Target, a cupin domain-containing protein from an unclassified Rathayibacter (possibly one domain of it): MAGGPGRRTEAYLFTAQPGQSDDVDFVHQGEEFVFVTEGTAMLTYADGASHTVSAGESITIETSRPHRWSVPADAGGAARYLLVTTPPGAPAG

Starting design, an 85-residue minibinder: EEFIKFKNPFTASAEAADAFAESFLENEGADDATFELPLEDEDGNYLTLILTFSKGEIILTIEGYDADEDEEFVYSYPLKEGTLQ

Predicted structure:
Amino acid sequence: MAGGPGRRTEAYLFTAQPGQSDDVDFVHQGEEFVFVTEGTAMLTYADGASHTVSAGESITIETSRPHRWSVPADAGGAARYLLVTTPPGAPAG
Amino acid sequence: EEFIKFKNPFTASAEAADAFAESFLENEGADDATFELPLEDEDGNYLTLILTFSKGEIILTIEGYDADEDEEFVYSYPLKEGTLQ
């Protein structure tokens, strides 16, 4: 029956267009590492703090802080980025 | 278990990042292809992103060296398609 000894980390490749955004904030356990391969992605926290991450840059965040990802509407093109995280709903053991 | 915590952001040149992004197109459907992208932070730590293309799957491997701790680490994950919600 279910449950490994630790958190389940998964990796994703996102492609998103200018003006696209998560519709809601996400909150989950653990850390999230993002590396942008193309364009610019924006991380926005529920308290209004934001960070842009552009091609060749990375950021690591604590996902217990409510957050969402988006691509700025004035971006010059699509953003493409790797995202490594423990997804929402994954048990912590 | 502690996921990778990095004190400083890791970077590559935009040119290198573009080449890495092109690997997805160049290796679609490839068997046993590997593509590497080294990243560095300002303190001399490195992080290497490695894509392995095999039989329609892509594995992302994250390999690093923490110069302060003199320790290597390696993590590998199947790469999935993500969509903004």
């Amino acid at each position: 029956m279910a449950g490994g000894p630790g958190r389940r980390t998964e990796a994703y490749l996102f492609t998103a267009q200018p003006g696209q955004s998560d519709d809601v904030d996400f909150v989950h356990q653990g850390e999230e590492f993002v590396f942008v391969t193309e364009g610019t992605a924006m991380l926005t926290y529920a308290d209004g703090a934001s960070h842009t991450v552009s091609a060749g840059e990375s950021i690591t965040i604590e996902t217990s802080r409510p957050h969402r990802w988006s691509v700025p509407a004035d971006a010059g093109g699509a953003a493409r980025y790797l995202l490594v995280t423990t997804p929402p709903g994954a048990p912590a053991g | 278990e502690e996921f990778i915590k990095f004190k400083n952001p890791f970077t590559a040149s935009a040119e290198a990042a573009d080449a890495f992004a092109e690997s997805f197109l160049e290796n679609e459907g490839a068997d046993d292809a590997t593509f590497e992208l080294p990243l560095e932070d300002e303190d001399g730590n490195y992080l290497t992103l490695i894509l392995t293309f095999s039989k329609g799957e892509i594995i992302l491997t994250i390999e690093g060296y923490d110069a302060d701790e003199d320790e290597e680490f390696v993590y590998s994950y199947p790469l999935k398609e993500g969509t903004l919600q």

The site lies mostly on the target's β-strands. The binder's first helix and strands cover a largely hydrophobic surface that includes target L13, F33, F35, T37, L82 and V84. An N-terminal binder loop hydrogen-bonds to target G56 and S58, while the C-terminal tail runs along target E10 to F14 and reaches the loop at target Q20 to D23.

All structures and effects on binding are computed, not measured, and reflect how a structure prediction model judges the interface. Each round mutates the binder and compares it with the baseline, the best design so far.

## Round 1

Relative to the baseline, L39F/G82T is predicted to strongly disfavor complex formation. On the binder's first strand, L39 rests against target F35, whereas phenylalanine meets target F33 instead. In the tail, T82 keeps glycine's backbone hydrogen bond to target L13, adds one to T15 and touches F14. These tail gains offer no explanation for the decline. The altered packing at position 39 might, but neither mutation is tested alone.

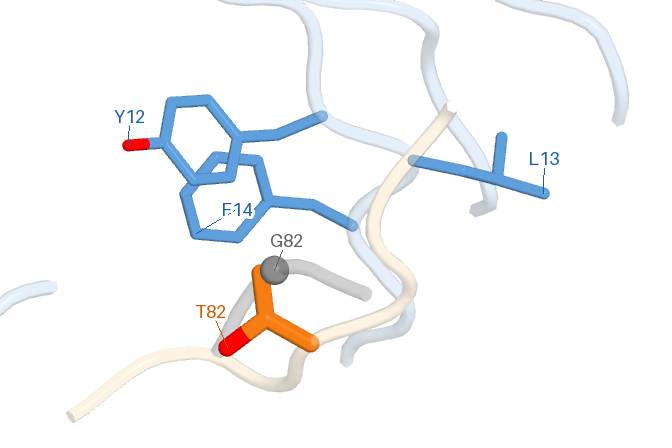
Binder G82T beside target Y12, L13 and F14, with the old side chain gray, the new one orange and target residues blue. In every panel, a dashed line is a polar contact in that particular model; only those that persist from model to model count as bonds in the text.

## Round 2

The predicted effect of F20N/L79F on affinity is highly detrimental. In the baseline, helix residue F20 covers target T37 and L82, and tail residue L79 lies against target A11, Y12, L13 and L82. The variant cannot be placed reliably on the target. A polar amide and a bulkier ring could each disturb this greasy surface.

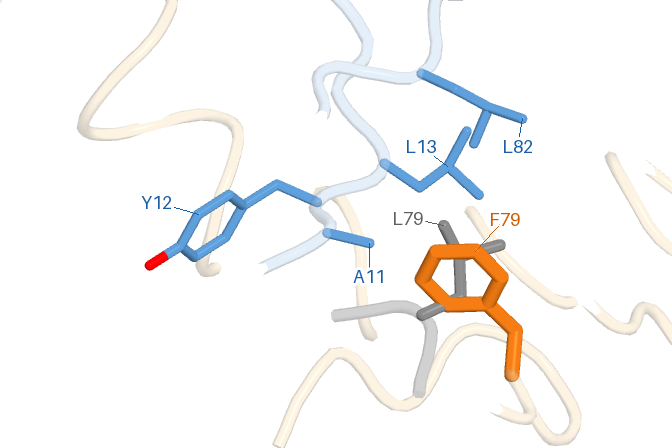
Binder L79F with target A11, Y12, L13 and L82.

## Round 3

Binding under K5E/E81A is predicted to be preserved. Both loop positions are peripheral: binder K5 only grazes target E31, and binder 81 skims target Y12 and L13 before and after mutation. E5 puts a negative charge near target E31 without an evident net penalty. The baseline stays unchanged.

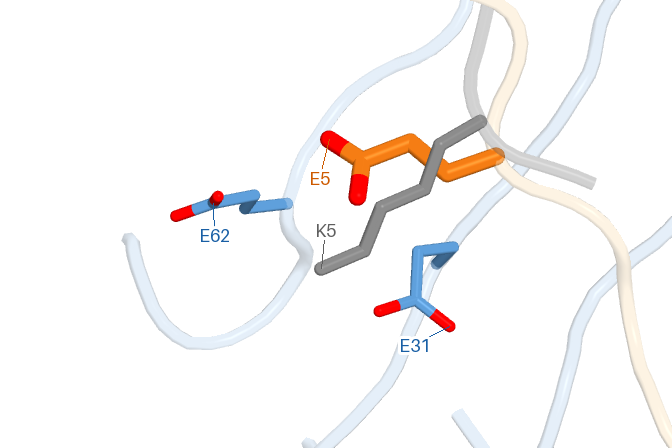
Binder K5E with target E31 and E62.

## Round 4

A12E/S13A/F20E appears to weigh heavily against complex formation in the model. Binder 12 loses its backbone hydrogen bond to target G56, and E20 lacks phenylalanine's contacts with target T37 and L82. Binder 13 has no lasting contact in either form. The binder shifts, and its F10 loses its hydrogen bonds to target S58. Charge may be unwelcome at position 12, position 20 or both.

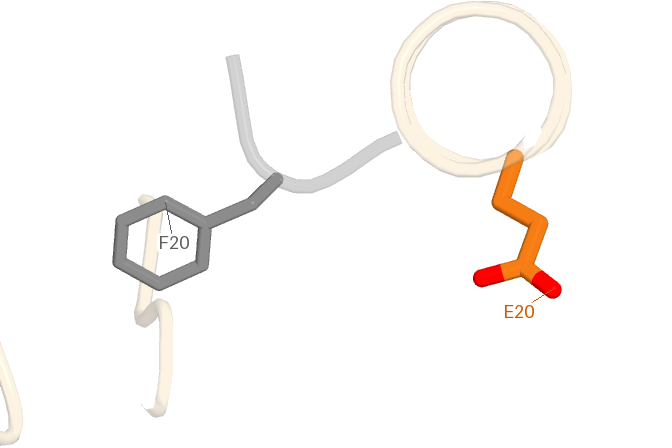
Binder F20E, with the old binder overlaid on the new pose and no target residue near enough to draw.

## Round 5

For I62M/L84I, no effect on affinity is expected. On the binder's third strand, I62 hardly reaches target V84, while the longer methionine contacts both V84 and F33. In the tail, I84 keeps leucine's contacts with target F14, A16, Q20 and S21 and trades W69 for D22. These conservative hydrophobic swaps bring no net advantage and are not retained.

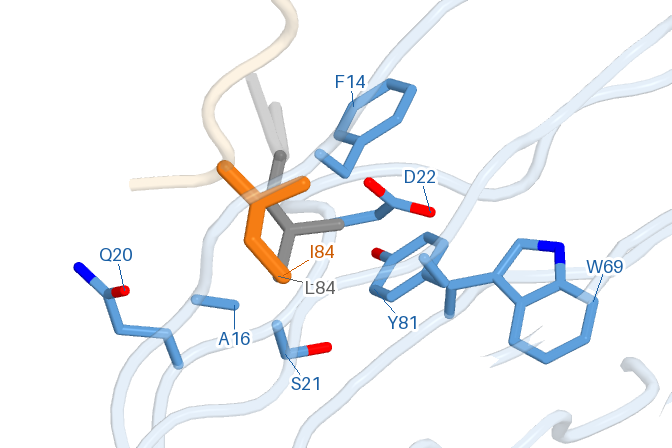
Binder L84I among target F14, A16, Q20, S21, D22, W69 and Y81.

## Round 6

With P9L/L79R, modelled binding is severely impaired, and no dependable pose emerges. Binder P9 only brushes target S58, though its ring may stiffen the loop. Arginine at 79 puts a long, charged side chain where leucine fits against target A11, Y12, L13 and L82. That mismatch is a plausible cause, but the loss of proline could contribute.

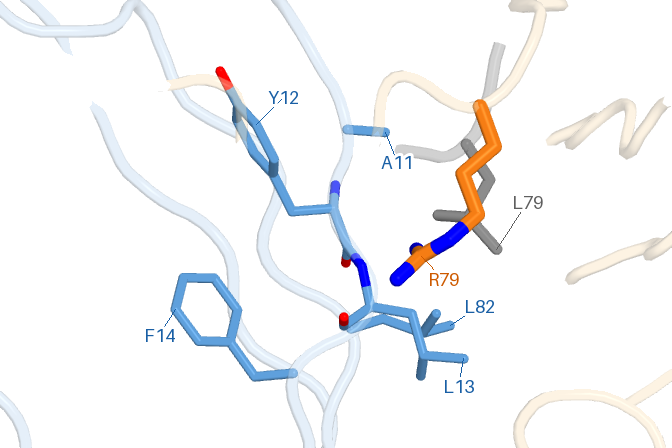
Binder L79R, overlaid on the baseline pose, with target A11, Y12, L13, F14 and L82.

## Round 7

Compared with the baseline, D18R/A21V/Q85N is predicted to favor complex formation. In the helix, D18 has no persistent contact, whereas R18 forms a backbone hydrogen bond with target T37. V21 keeps alanine's contact with target T37 and extends to R80. At the C-terminus, Q85 bonds to target D22 and D23, while the shorter N85 bonds to the backbone of target S21 and both bonds to and rests against D23.

Binder A14 and A17 also gain contacts with target A55 and F35, respectively, while binder F20 leaves target T37. The helix seems to settle differently, although no single mutation can be credited. All three enter the baseline.

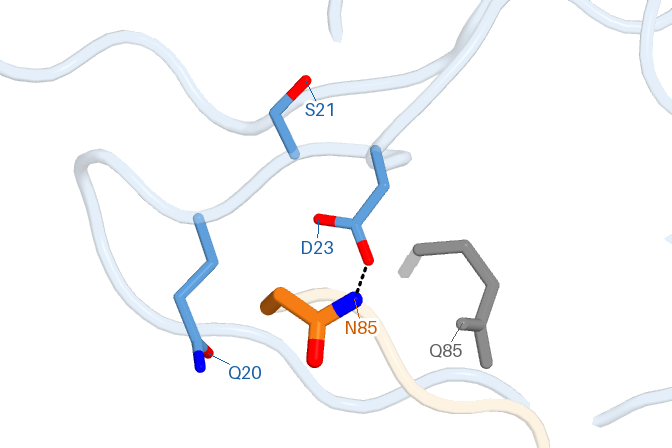
Binder Q85N with target Q20, S21 and D23, the old binder overlaid on the new pose.

## Round 8

The computed effect of I4L/Y77F/L79F on affinity is detrimental. Binder 4 still touches target F33, and F79 contacts the same target residues as leucine. On the fourth strand, F77 keeps target T9 and V84 but loses A11. Elsewhere, binder F6 leaves target F33 and binder L84 loses its bond to target Q20. Phenylalanine can evidently occupy position 79, and the small contact changes do not identify a cause.

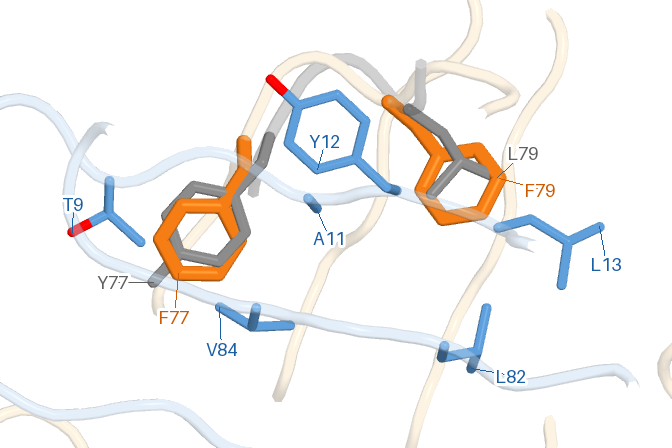
Binder L79F and Y77F with target T9, A11, Y12, L13, L82 and V84.

## Round 9

Binding under A17G/L37Y is predicted to be greatly weakened. The methyl group of helix residue A17 sits against target F35 and T37, and glycine gives up both contacts while also being a poor helix former. On the first strand, Y37 keeps leucine's contact with target F35 and adds a hydrogen bond to the backbone of target G56. Binder A14 loses target A55, so a less well seated helix may outweigh the new bond.

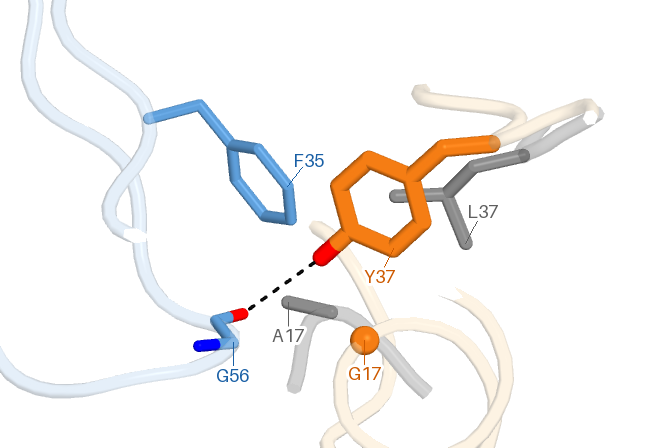
Binder A17G and L37Y with target F35 and G56, the old binder overlaid on the new pose.

## Round 10

P9S/L79E is computed to strongly disfavor complex formation, leaving the binder's placement uncertain. Serine replaces the loop proline near target S58, and glutamate replaces the leucine lying against target A11, Y12 and L13. As in round 6, the proline is removed just as position 79 becomes charged. The cost of burying a charge of either sign would account for both results.

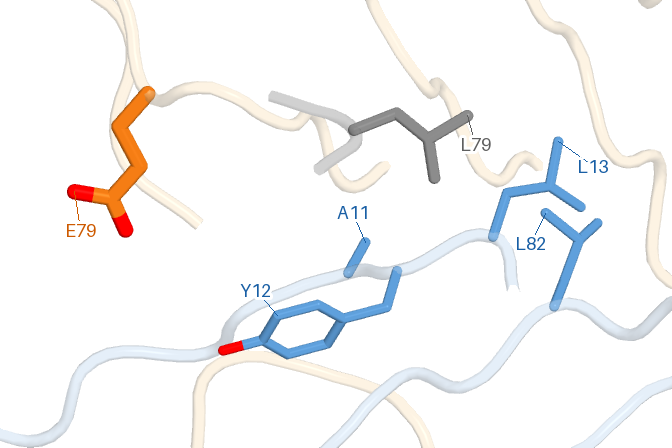
Binder L79E, overlaid on the baseline pose, with target A11, Y12, L13 and L82.

## Round 11

The expected effect of Y77F/G82K/N85Q on affinity is negligible. F77 keeps tyrosine's contacts with target T9, A11 and V84, suggesting that the hydroxyl is dispensable. K82 retains the backbone bond to target L13, adds one to T15 and lies against Y12 and F14. However, Q85 loses asparagine's bonds to target S21 and D23, and binder K80 loses its salt bridge to target E10. Gains and losses may cancel, and the baseline stands.

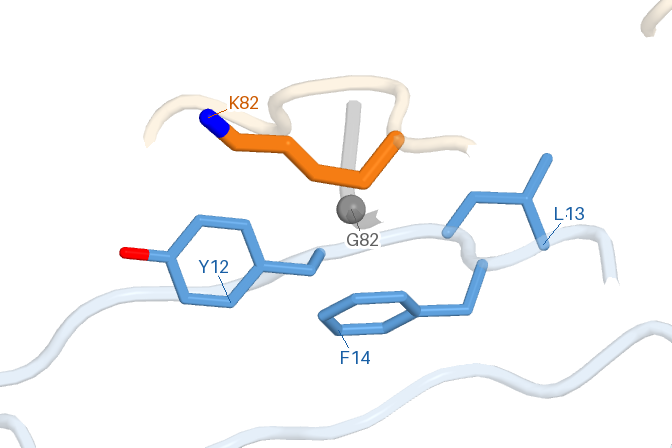
Binder G82K with target Y12, L13 and F14.

## Round 12

Under I4S/V21I, predicted binding is improved. In the helix, I21 keeps valine's contacts with target T37 and R80, and its extra carbon reaches target L13, plausibly filling space on that surface. In the N-terminal loop, S4 gives up isoleucine's contact with target F33 and sits loosely near E31. Binder E2 gains a hydrogen bond to target T9, while binder E1 comes near the like-charged target E31. Both mutations are carried forward, with their separate contributions unresolved.

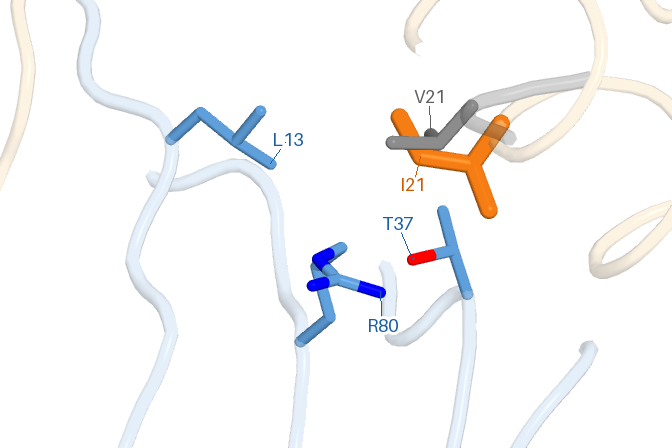
Binder V21I with target L13, T37 and R80.

## Round 13

Relative to the baseline, F6Y/F20L seems to leave modelled complex formation unaffected. Loop residue Y6 loses phenylalanine's contact with target F33. Binder F20, by now only marginally touching target L82, becomes a leucine with no stable contact. Neither original side chain appears essential here, and unlike the earlier asparagine and glutamate, leucine keeps position 20 hydrophobic. The pair is not adopted.

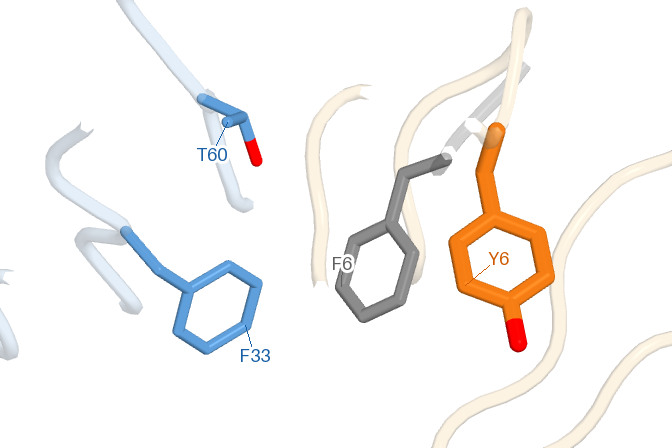
Binder F6Y with target F33 and T60.

## Round 14

The predicted effect of E1A/E2N on affinity is beneficial. A1 removes the negative charge close to target E31. Binder 2 gives up its hydrogen bond and packing with target T9 for a backbone-mediated bond to E31, and binder S4 now bonds to E31 too. Removing the acidic side chains probably lets the N-terminus approach this glutamate, even though binder F3 and F6 lose target V84 and F33, respectively. This variant becomes the baseline.

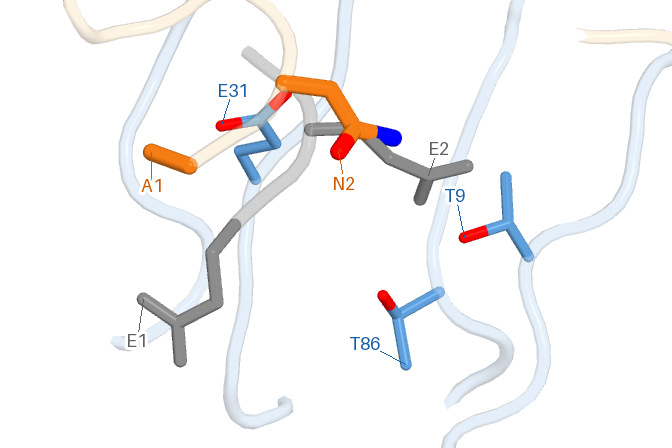
Binder E2N and E1A with target T9, E31 and T86.

## Round 15

Binding under P9E/K80L/L84A is expected to be impaired. E9, like proline, only skims target S58. L80 keeps the backbone bonds to target A11 and L13 and the contact with Y12, but cannot form lysine's salt bridge to target E10. A84 is too short to maintain leucine's packing against target F14, A16, Q20 to D22 and S70. The tail losses are the likelier explanation. The pose survives without P9, which points to position 79 in rounds 6 and 10.

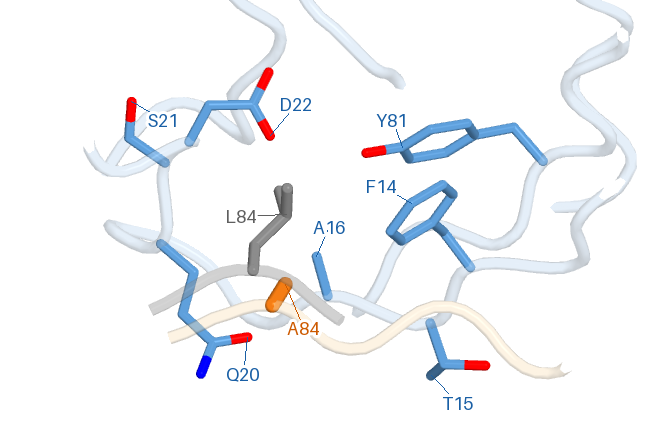
Binder L84A with target F14, T15, A16, Q20, S21, D22 and Y81.

## Round 16

T11Y/A17D/R18K is predicted to disfavor complex formation by a wide margin. Loop residue Y11 contacts target E57 more firmly than threonine does. In the helix, however, D17 loses alanine's packing against target F35 and T37, and K18 lacks the backbone bond to T37. Binder A14 and I21 also lose target A55 and L13, respectively. A carboxylate facing target F35 may unseat the helix.

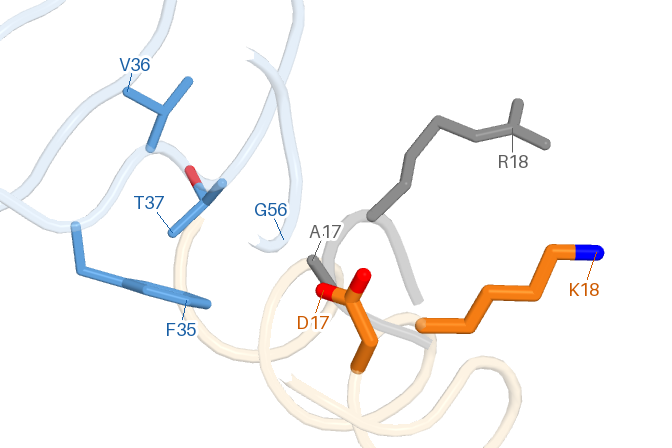
Binder A17D and R18K with target F35, V36, T37 and G56.

## Round 17

For A17V/L79I/L84I, the computed effect on affinity is detrimental. V17 keeps target T37 but loses F35, I79 keeps target L13 but loses A11 and Y12, and I84 loses target F14, D22 and S70. The helix also sheds contacts with target A55, L13 and R80. All three replacements are β-branched and may fit poorly despite being hydrophobic. L84I is tolerated in round 5, which casts more suspicion on positions 17 and 79, although that baseline differs.

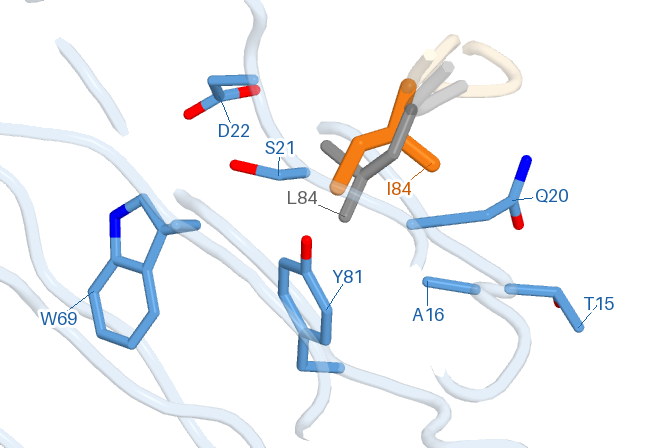
Binder L84I with target T15, A16, Q20, S21, D22, W69 and Y81.

## The resulting design

The best design comes from round 14 and differs from the start by E1A/E2N/I4S/D18R/A21I/Q85N. Its modelled interface is confident, and it is predicted to bind far better than the starting design.

Final sequence: ANFSKFKNPFTASAEAARAFIESFLENEGADDATFELPLEDEDGNYLTLILTFSKGEIILTIEGYDADEDEEFVYSYPLKEGTLN

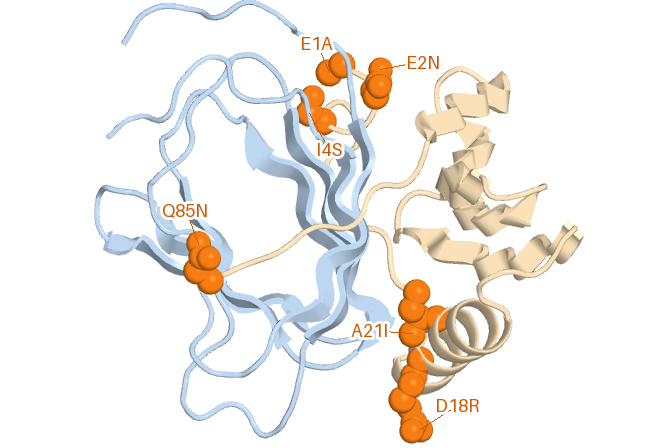
The whole final complex, with the target pale blue, the binder pale orange and side chains that differ from the start as orange spheres.

## What the predictions favor

Because mutations are tested in groups, preferences at single positions are inferences. The predictions favor a closely fitted hydrophobic center, with alanine at binder 17 against target F35 and T37 and a larger aliphatic residue, best seen with isoleucine, at binder 21 against target L13, T37 and R80. Binder L37, L39, L47 and L49 cover target F35 and F33, and tyrosine or phenylalanine suits binder 77 beside target T9, A11 and V84.

In the tail, the predictions favor leucine at binder 79, lysine at 80 opposite target E10, a leucine-sized side chain at 84 and asparagine at 85 near target S21 and D23. Backbone hydrogen bonds tie the tail to target A11 and L13, binder F10 and A12 to target S58 and G56, and binder R18 to target T37. At the N-terminus, uncharged residues able to hydrogen-bond with target E31 are favored.

The changes to avoid are charge at binder 17 or 79, polar residues at 20, glycine or valine at 17, and trimming 84 to alanine. Even hydrophobic replacements at 79 occur only in variants with weaker predicted binding, so shape seems to matter there as well as chemistry.